On this target, one tyrosine stands out: it offers a flat aromatic ring to pack against and a hydroxyl group that can hydrogen-bond, so a binder can use it in two ways at once. It belongs to the tetratricopeptide repeat domain 23 like protein from Boreoeutheria, and the sequence used here may be only one domain of it. Tetratricopeptide repeats are pairs of helices that stack side by side. All the structures and binding effects described here are computed predictions; none has been measured in a laboratory.

Target sequence: QAYSICVSSFTEISPQTAEVGALLAKAYAMSGDPQHRDAVEVYFIKSINAYQATLGTKNRETLAIIEEFCNWLAQIGKKQEAYRLLKASLKSQVISYGDCSEKVAETLYNMGTICFAKGEVRKANHLLRKCLMIQILIYGNDHSKSRETKNLLTLIQRASKSPSRWKREAIPGRRNSVCKGTEV

The binder is a small protein of 63 residues whose two helices, helix 1 and helix 2, both face the target.

Starting binder sequence: MSNEEIIKIIDKELREQVKILRKIEKALASGNSEGKPYKAKIIEIIAENFDEEIKILKEVLKQ

The tyrosine is the target's Tyr43. In the starting model, the binder's Ala47 and Phe50 pack against it, while the binder's Asp51 hydrogen-bonds to it and also forms a salt bridge with the target's Lys46. Further along, greasy binder residues cover the target's Val20, Leu23, Leu24 and Met30. This starting design is the first baseline. Each variant below changes the current baseline, and a variant that improves on it becomes the new one.

What does the mutation Glu25Ile do, late in the binder's helix 1?

Prediction: computed binding goes down by a large margin, and the baseline stays. Glu25 only grazes the target's Leu23, Lys26 and Met30, and the model finds no dependable placement for Ile25. The contacts don't explain the drop, since a greasy side chain should be at home beside Leu23 and Met30.

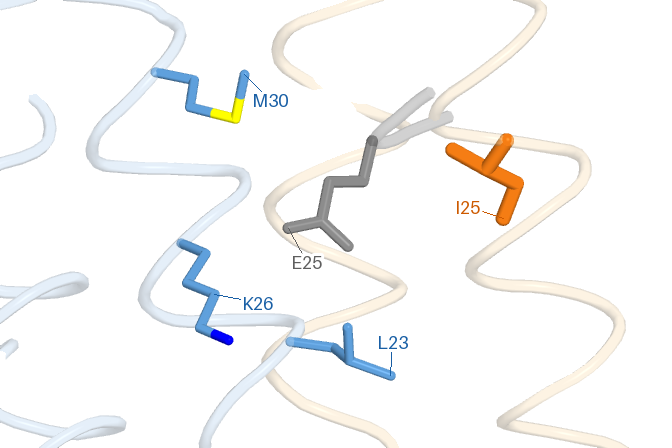
Close-up of Glu25Ile laid onto the baseline's pose, with the old side chain gray, the new one orange, and the target's Leu23, Lys26 and Met30 blue. Here and below, any dashes link polar atoms that lie close in one sampled model; the description keeps to bonds found in a majority of the models.

What if the small Ala29, near the end of helix 1, becomes a large aromatic: Ala29Phe?

Prediction: computed binding goes down, again by a lot, so the baseline is unchanged. Ala29 has just a light touch on the target's Met30, and Phe29 gets no reliable pose. The likely reason is size: a bulky ring may not fit where a methyl group sat.

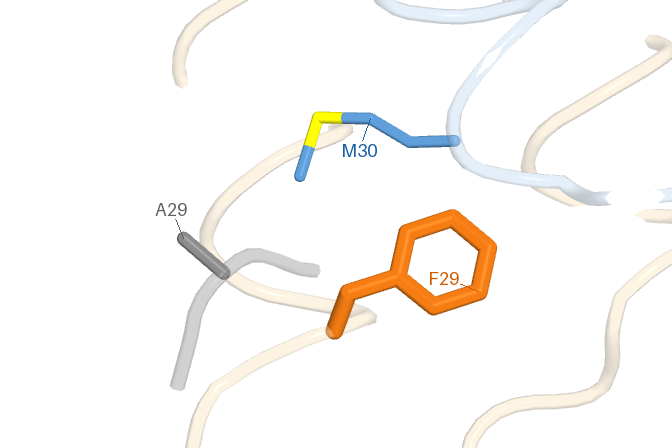
Close-up of Ala29Phe laid onto the baseline's pose, near the target's Met30.

Near the far end of helix 2, how does Leu61Val fare?

Prediction: computed binding goes down, and the mutation is not kept. Leu61 packs against the target's Phe10, whereas the model cannot place Val61 with confidence. Valine is shorter, so it probably covers the phenylalanine less well.

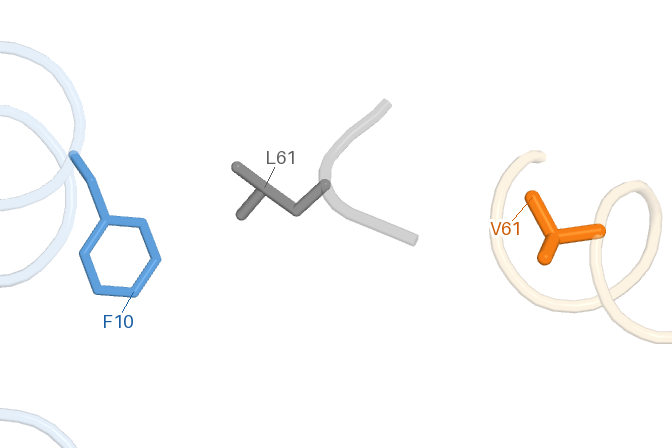
Close-up of Leu61Val laid onto the baseline's pose, near the target's Phe10.

What happens when two helix 1 residues change together, Leu21Lys and Glu25Ser?

Prediction: computed binding goes down sharply, and the baseline holds. Leu21 packs on the target's Leu23 and Leu24, while Glu25 lightly touches Leu23, Lys26 and Met30. Neither replacement has a trustworthy position. A charged lysine is a poor match for two leucines, which may be part of the trouble, but the pair was modelled together and the blame can't be divided.

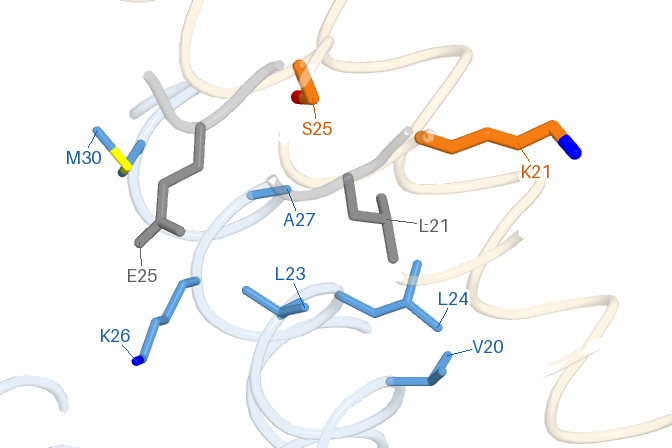
Close-up of Leu21Lys and Glu25Ser laid onto the baseline's pose, near the target's Val20, Leu23, Leu24, Lys26, Ala27 and Met30.

Next, one mutation on each helix: Gln17Ile on helix 1 and Phe50Met on helix 2. Which way does the pair go?

Prediction: computed binding goes down, and the baseline remains. Gln17 packs on the target's Val20. Phe50 reaches much more: Thr17, Val20, Gly21, Leu24 and Tyr43. The variant has no settled pose to compare. Methionine lacks the aromatic ring that Phe50 lays against this surface, which may matter, though the effect of Gln17Ile is not separated out.

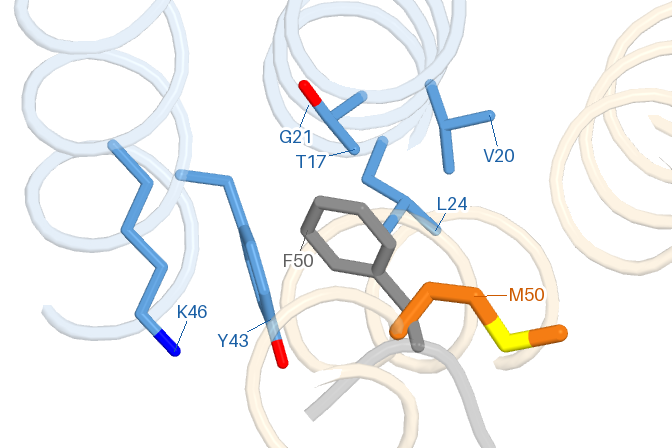
Close-up of Phe50Met laid onto the baseline's pose, near the target's Thr17, Val20, Gly21, Leu24, Tyr43 and Lys46.

Early in helix 1, can a charged residue replace a greasy one, as in Ile7Lys?

Prediction: computed binding goes down by a wide margin, so Ile7 stays in the baseline. Ile7 packs on the target's Ile13, a contact between two greasy side chains. Lys7 has no dependable placement, and its charge probably makes it a poor substitute in that contact.

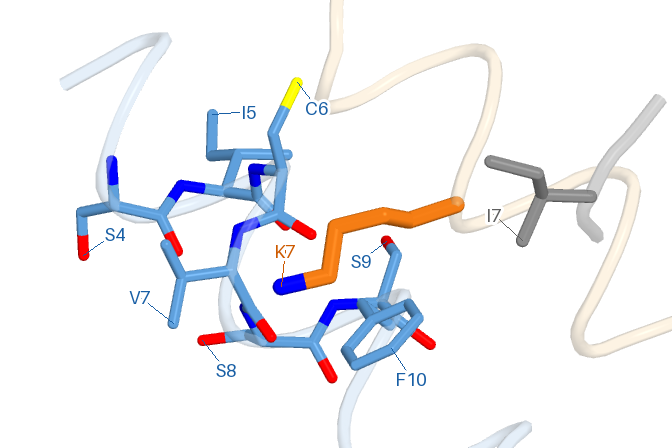
Close-up of Ile7Lys laid onto the baseline's pose, near the target's Ser4 to Phe10.

What does a modest trim do in the first half of helix 1: Leu14Val?

Prediction: computed binding goes down, and the trim is dropped. Leu14 packs on the target's Gln16 and Val20, and no reliable contacts can be read for Val14. The shorter side chain likely fills less of the space between the helices.

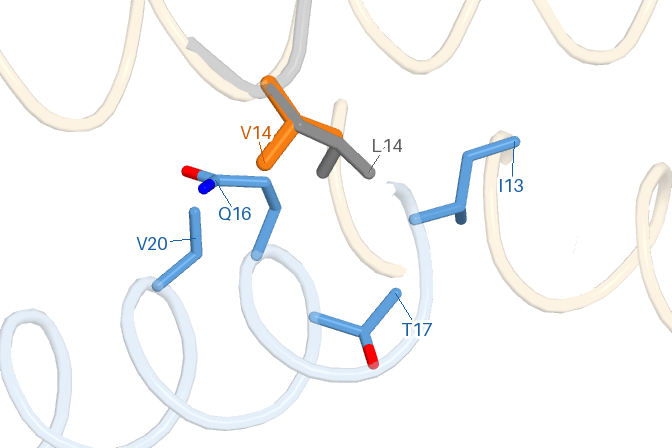
Close-up of Leu14Val laid onto the baseline's pose, near the target's Ile13, Gln16, Thr17 and Val20.

Suppose two small alanines both become large aromatics, Ala29Phe on helix 1 and Ala47Tyr on helix 2. What then?

Prediction: computed binding goes down, and the baseline is kept. Ala29 only brushes the target's Met30, but Ala47 packs on Leu24 and Tyr43. The model commits to no position for either new ring. Crowding is a fair inference, although this variant can't say how much each mutation contributes.

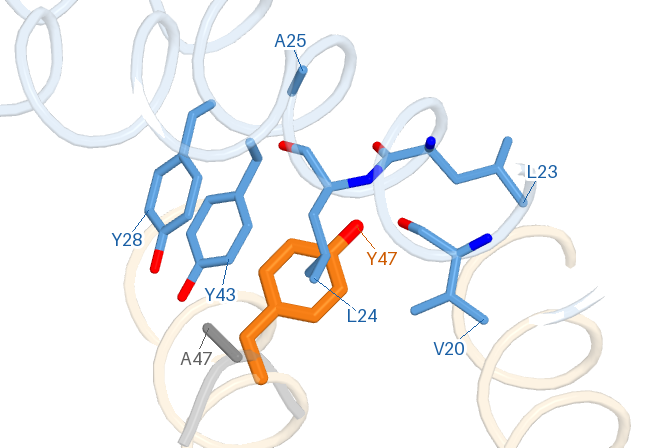
Close-up of Ala47Tyr laid onto the baseline's pose, near the target's Val20, Leu23, Leu24, Ala25, Tyr28 and Tyr43.

Now a variant that touches the binder's partner for Tyr43: Glu4Phe at the start of helix 1, with Asp51Asn on helix 2. Up or down?

Prediction: computed binding goes down, and neither mutation is carried forward. Glu4 has no steady contact with the target. Asp51 hydrogen-bonds to and packs on Tyr43, and pairs its charge with Lys46. The variant's own contacts are uncertain, but asparagine is neutral and cannot form that salt bridge, a plausible cost. The share due to Glu4Phe is unknown.

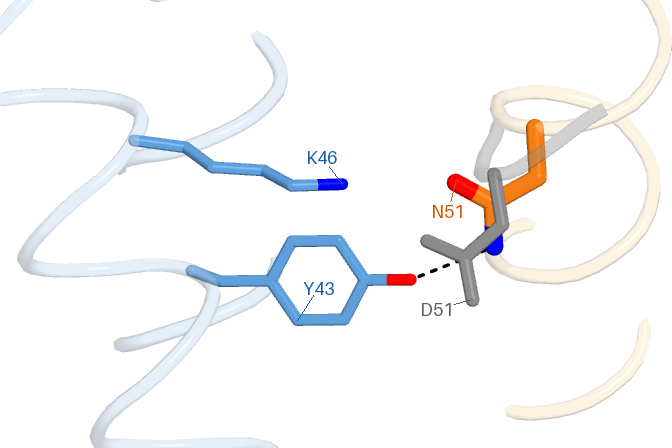
Close-up of Asp51Asn, near the target's Tyr43 and Lys46.

On helix 2, what follows from reversing a charge with Glu44Lys?

Prediction: computed binding goes down, and the fall is large; the baseline stands. Glu44 barely meets the target's Tyr28, and Lys44 has no confident placement. So slight a contact doesn't account for so large a loss.

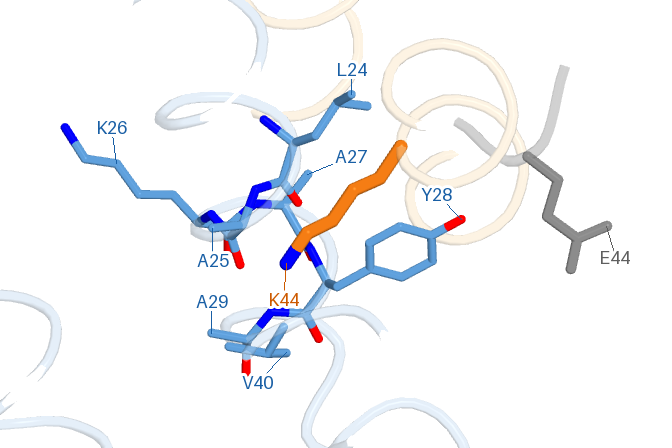
Close-up of Glu44Lys laid onto the baseline's pose, near the target's Leu24 to Ala29 and Val40.

What if Glu25Ile on helix 1 is combined with Glu44His on helix 2?

Prediction: computed binding goes up by a large margin, and this variant becomes the new baseline. Ile25 now packs on the target's Leu23, Lys26, Ala27 and Met30, where Glu25 made only glancing contact. His44 gains a hydrogen bond to Tyr28. Greasy packing at 25 is a sensible part of the explanation, yet Glu25Ile alone went down on the starting design, so the gain belongs to the pair.

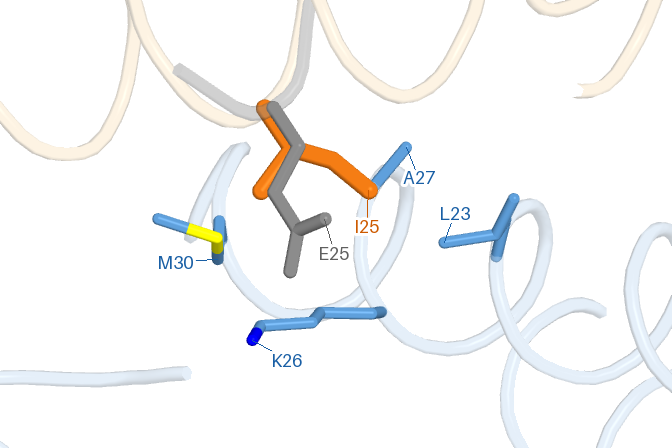
Close-up of Glu25Ile, near the target's Leu23, Lys26, Ala27 and Met30.

With that pair in place, what does Val18Ile do in the middle of helix 1?

Prediction: computed binding goes up, and Ile18 joins the baseline. Val18 packs on the target's Glu19 and Leu23; Ile18 keeps both and also packs on Gln16 and Val20. The slightly larger side chain probably covers more of the surface.

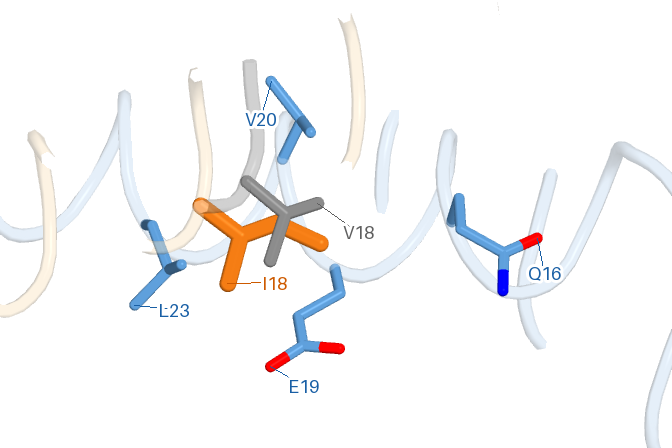
Close-up of Val18Ile, near the target's Gln16, Glu19, Val20 and Leu23.

How does the baseline respond to Ile43Ala, on helix 2?

Prediction: computed binding goes down steeply, and Ile43 is retained. It packs on the target's Ala27 and Tyr28, while the variant yields no pose firm enough to interpret. Alanine is much smaller and likely leaves part of that surface uncovered.

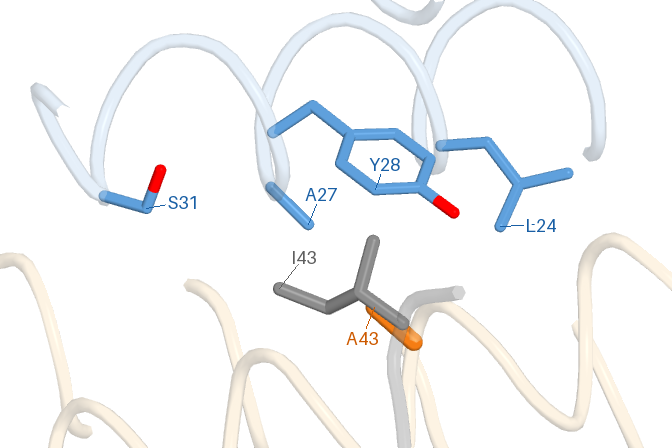
Close-up of Ile43Ala, near the target's Leu24, Ala27, Tyr28 and Ser31.

Ile7Lys returns, this time with Ala40Ile on helix 2. Does the company change the result?

Prediction: computed binding goes up, and both mutations enter the baseline. Lys7 has no steady contact with the target, so the packing of Ile7 on Ile13 is gone. Ile40 swaps Ala40's contact with Asp33 for packing on Ser31 and His36. Elsewhere, the binder's Lys36 gains a hydrogen bond to the backbone of Ser31, while His44 loses its packing on His36. The larger side chain at 40 may help make up for the loss at 7, but Ala40Ile was never tried alone.

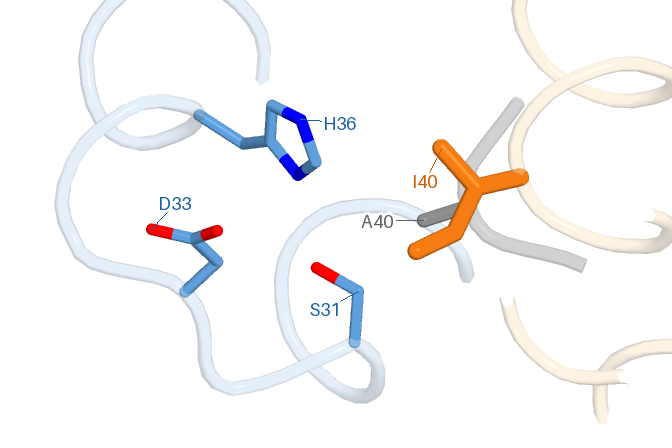
Close-up of Ala40Ile, near the target's Ser31, Asp33 and His36.

Does position 44 on helix 2 need its histidine, or will His44Lys serve?

Prediction: computed binding stays about level, and the baseline keeps His44. The histidine hydrogen-bonds to and packs on the target's Tyr28. Lys44 loses the hydrogen bond but still packs on Tyr28 and adds His36, so the exchange may roughly balance.

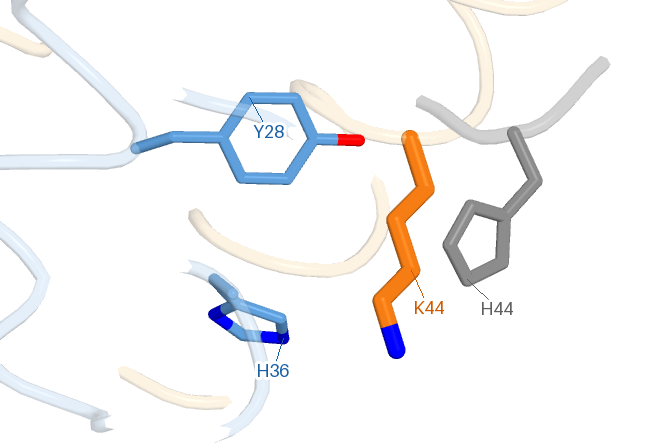
Close-up of His44Lys, near the target's Tyr28 and His36.

Finally, what does Asp11Thr do on helix 1?

Prediction: computed binding hardly moves, and the baseline stays as it is. Asp11 lightly touches the target's Ser14 and Gln16; Thr11 keeps only a faint contact with Gln16, and the neighboring Arg15 stops packing on Gln16. With contacts this weak at position 11, a small effect is unsurprising.

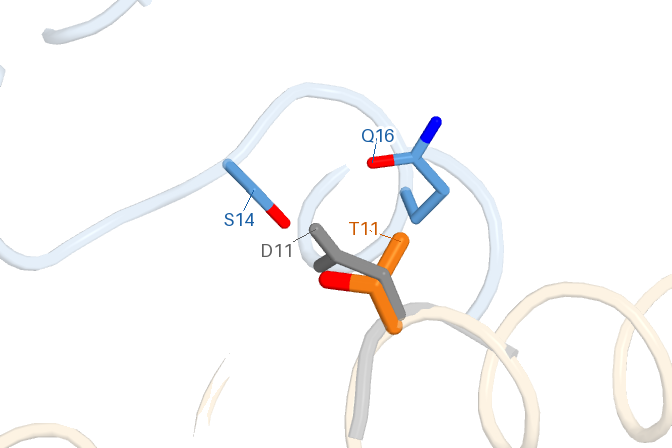
Close-up of Asp11Thr, near the target's Ser14 and Gln16.

The best design overall is therefore the one carrying Ile7Lys, Val18Ile, Glu25Ile, Ala40Ile and Glu44His. Its computed binding is far above that of the starting design, and its predicted interface is confident.

Final binder sequence: MSNEEIKKIIDKELREQIKILRKIIKALASGNSEGKPYKIKIIHIIAENFDEEIKILKEVLKQ

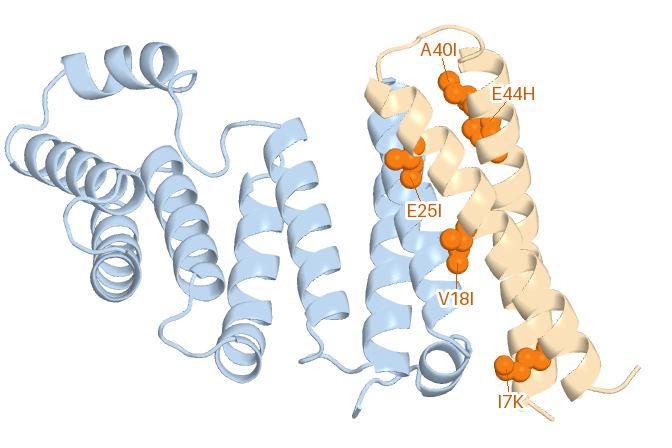
The whole final complex, with the target pale blue, the binder pale orange, and the side chains that differ from the start shown as orange spheres.

What does this target want from a binder? The predictions favor greasy side chains along the middle of both helices, facing the target's Val20, Leu23, Leu24, Ala27, Tyr28 and Met30. Size matters there. Leucine at 14 and isoleucine at 43 each do better than a smaller residue, and isoleucine at 18 does better than valine. At the far end, leucine at 61 is favored over valine beside Phe10.

Around Tyr43 and Lys46, the predictions favor keeping Phe50 for its broad packing and Asp51 for its hydrogen bond and salt bridge, although both were changed only alongside other residues. Position 29 is best left small, and probably 47 as well. Lysine at 21 looks unwise, though it was tried only together with Glu25Ser.

Some positions depend on their surroundings. Isoleucine at 25 is favored with histidine at 44, but not alone in the starting design. Lysine at 44 does badly in that design, yet about matches histidine in the improved one. Lysine at 7 is costly alone and acceptable with isoleucine at 40. Position 11 appears tolerant. The broader lesson is to protect the greasy core, keep the charged partner for Lys46, and retest mutations at the edge whenever the baseline changes.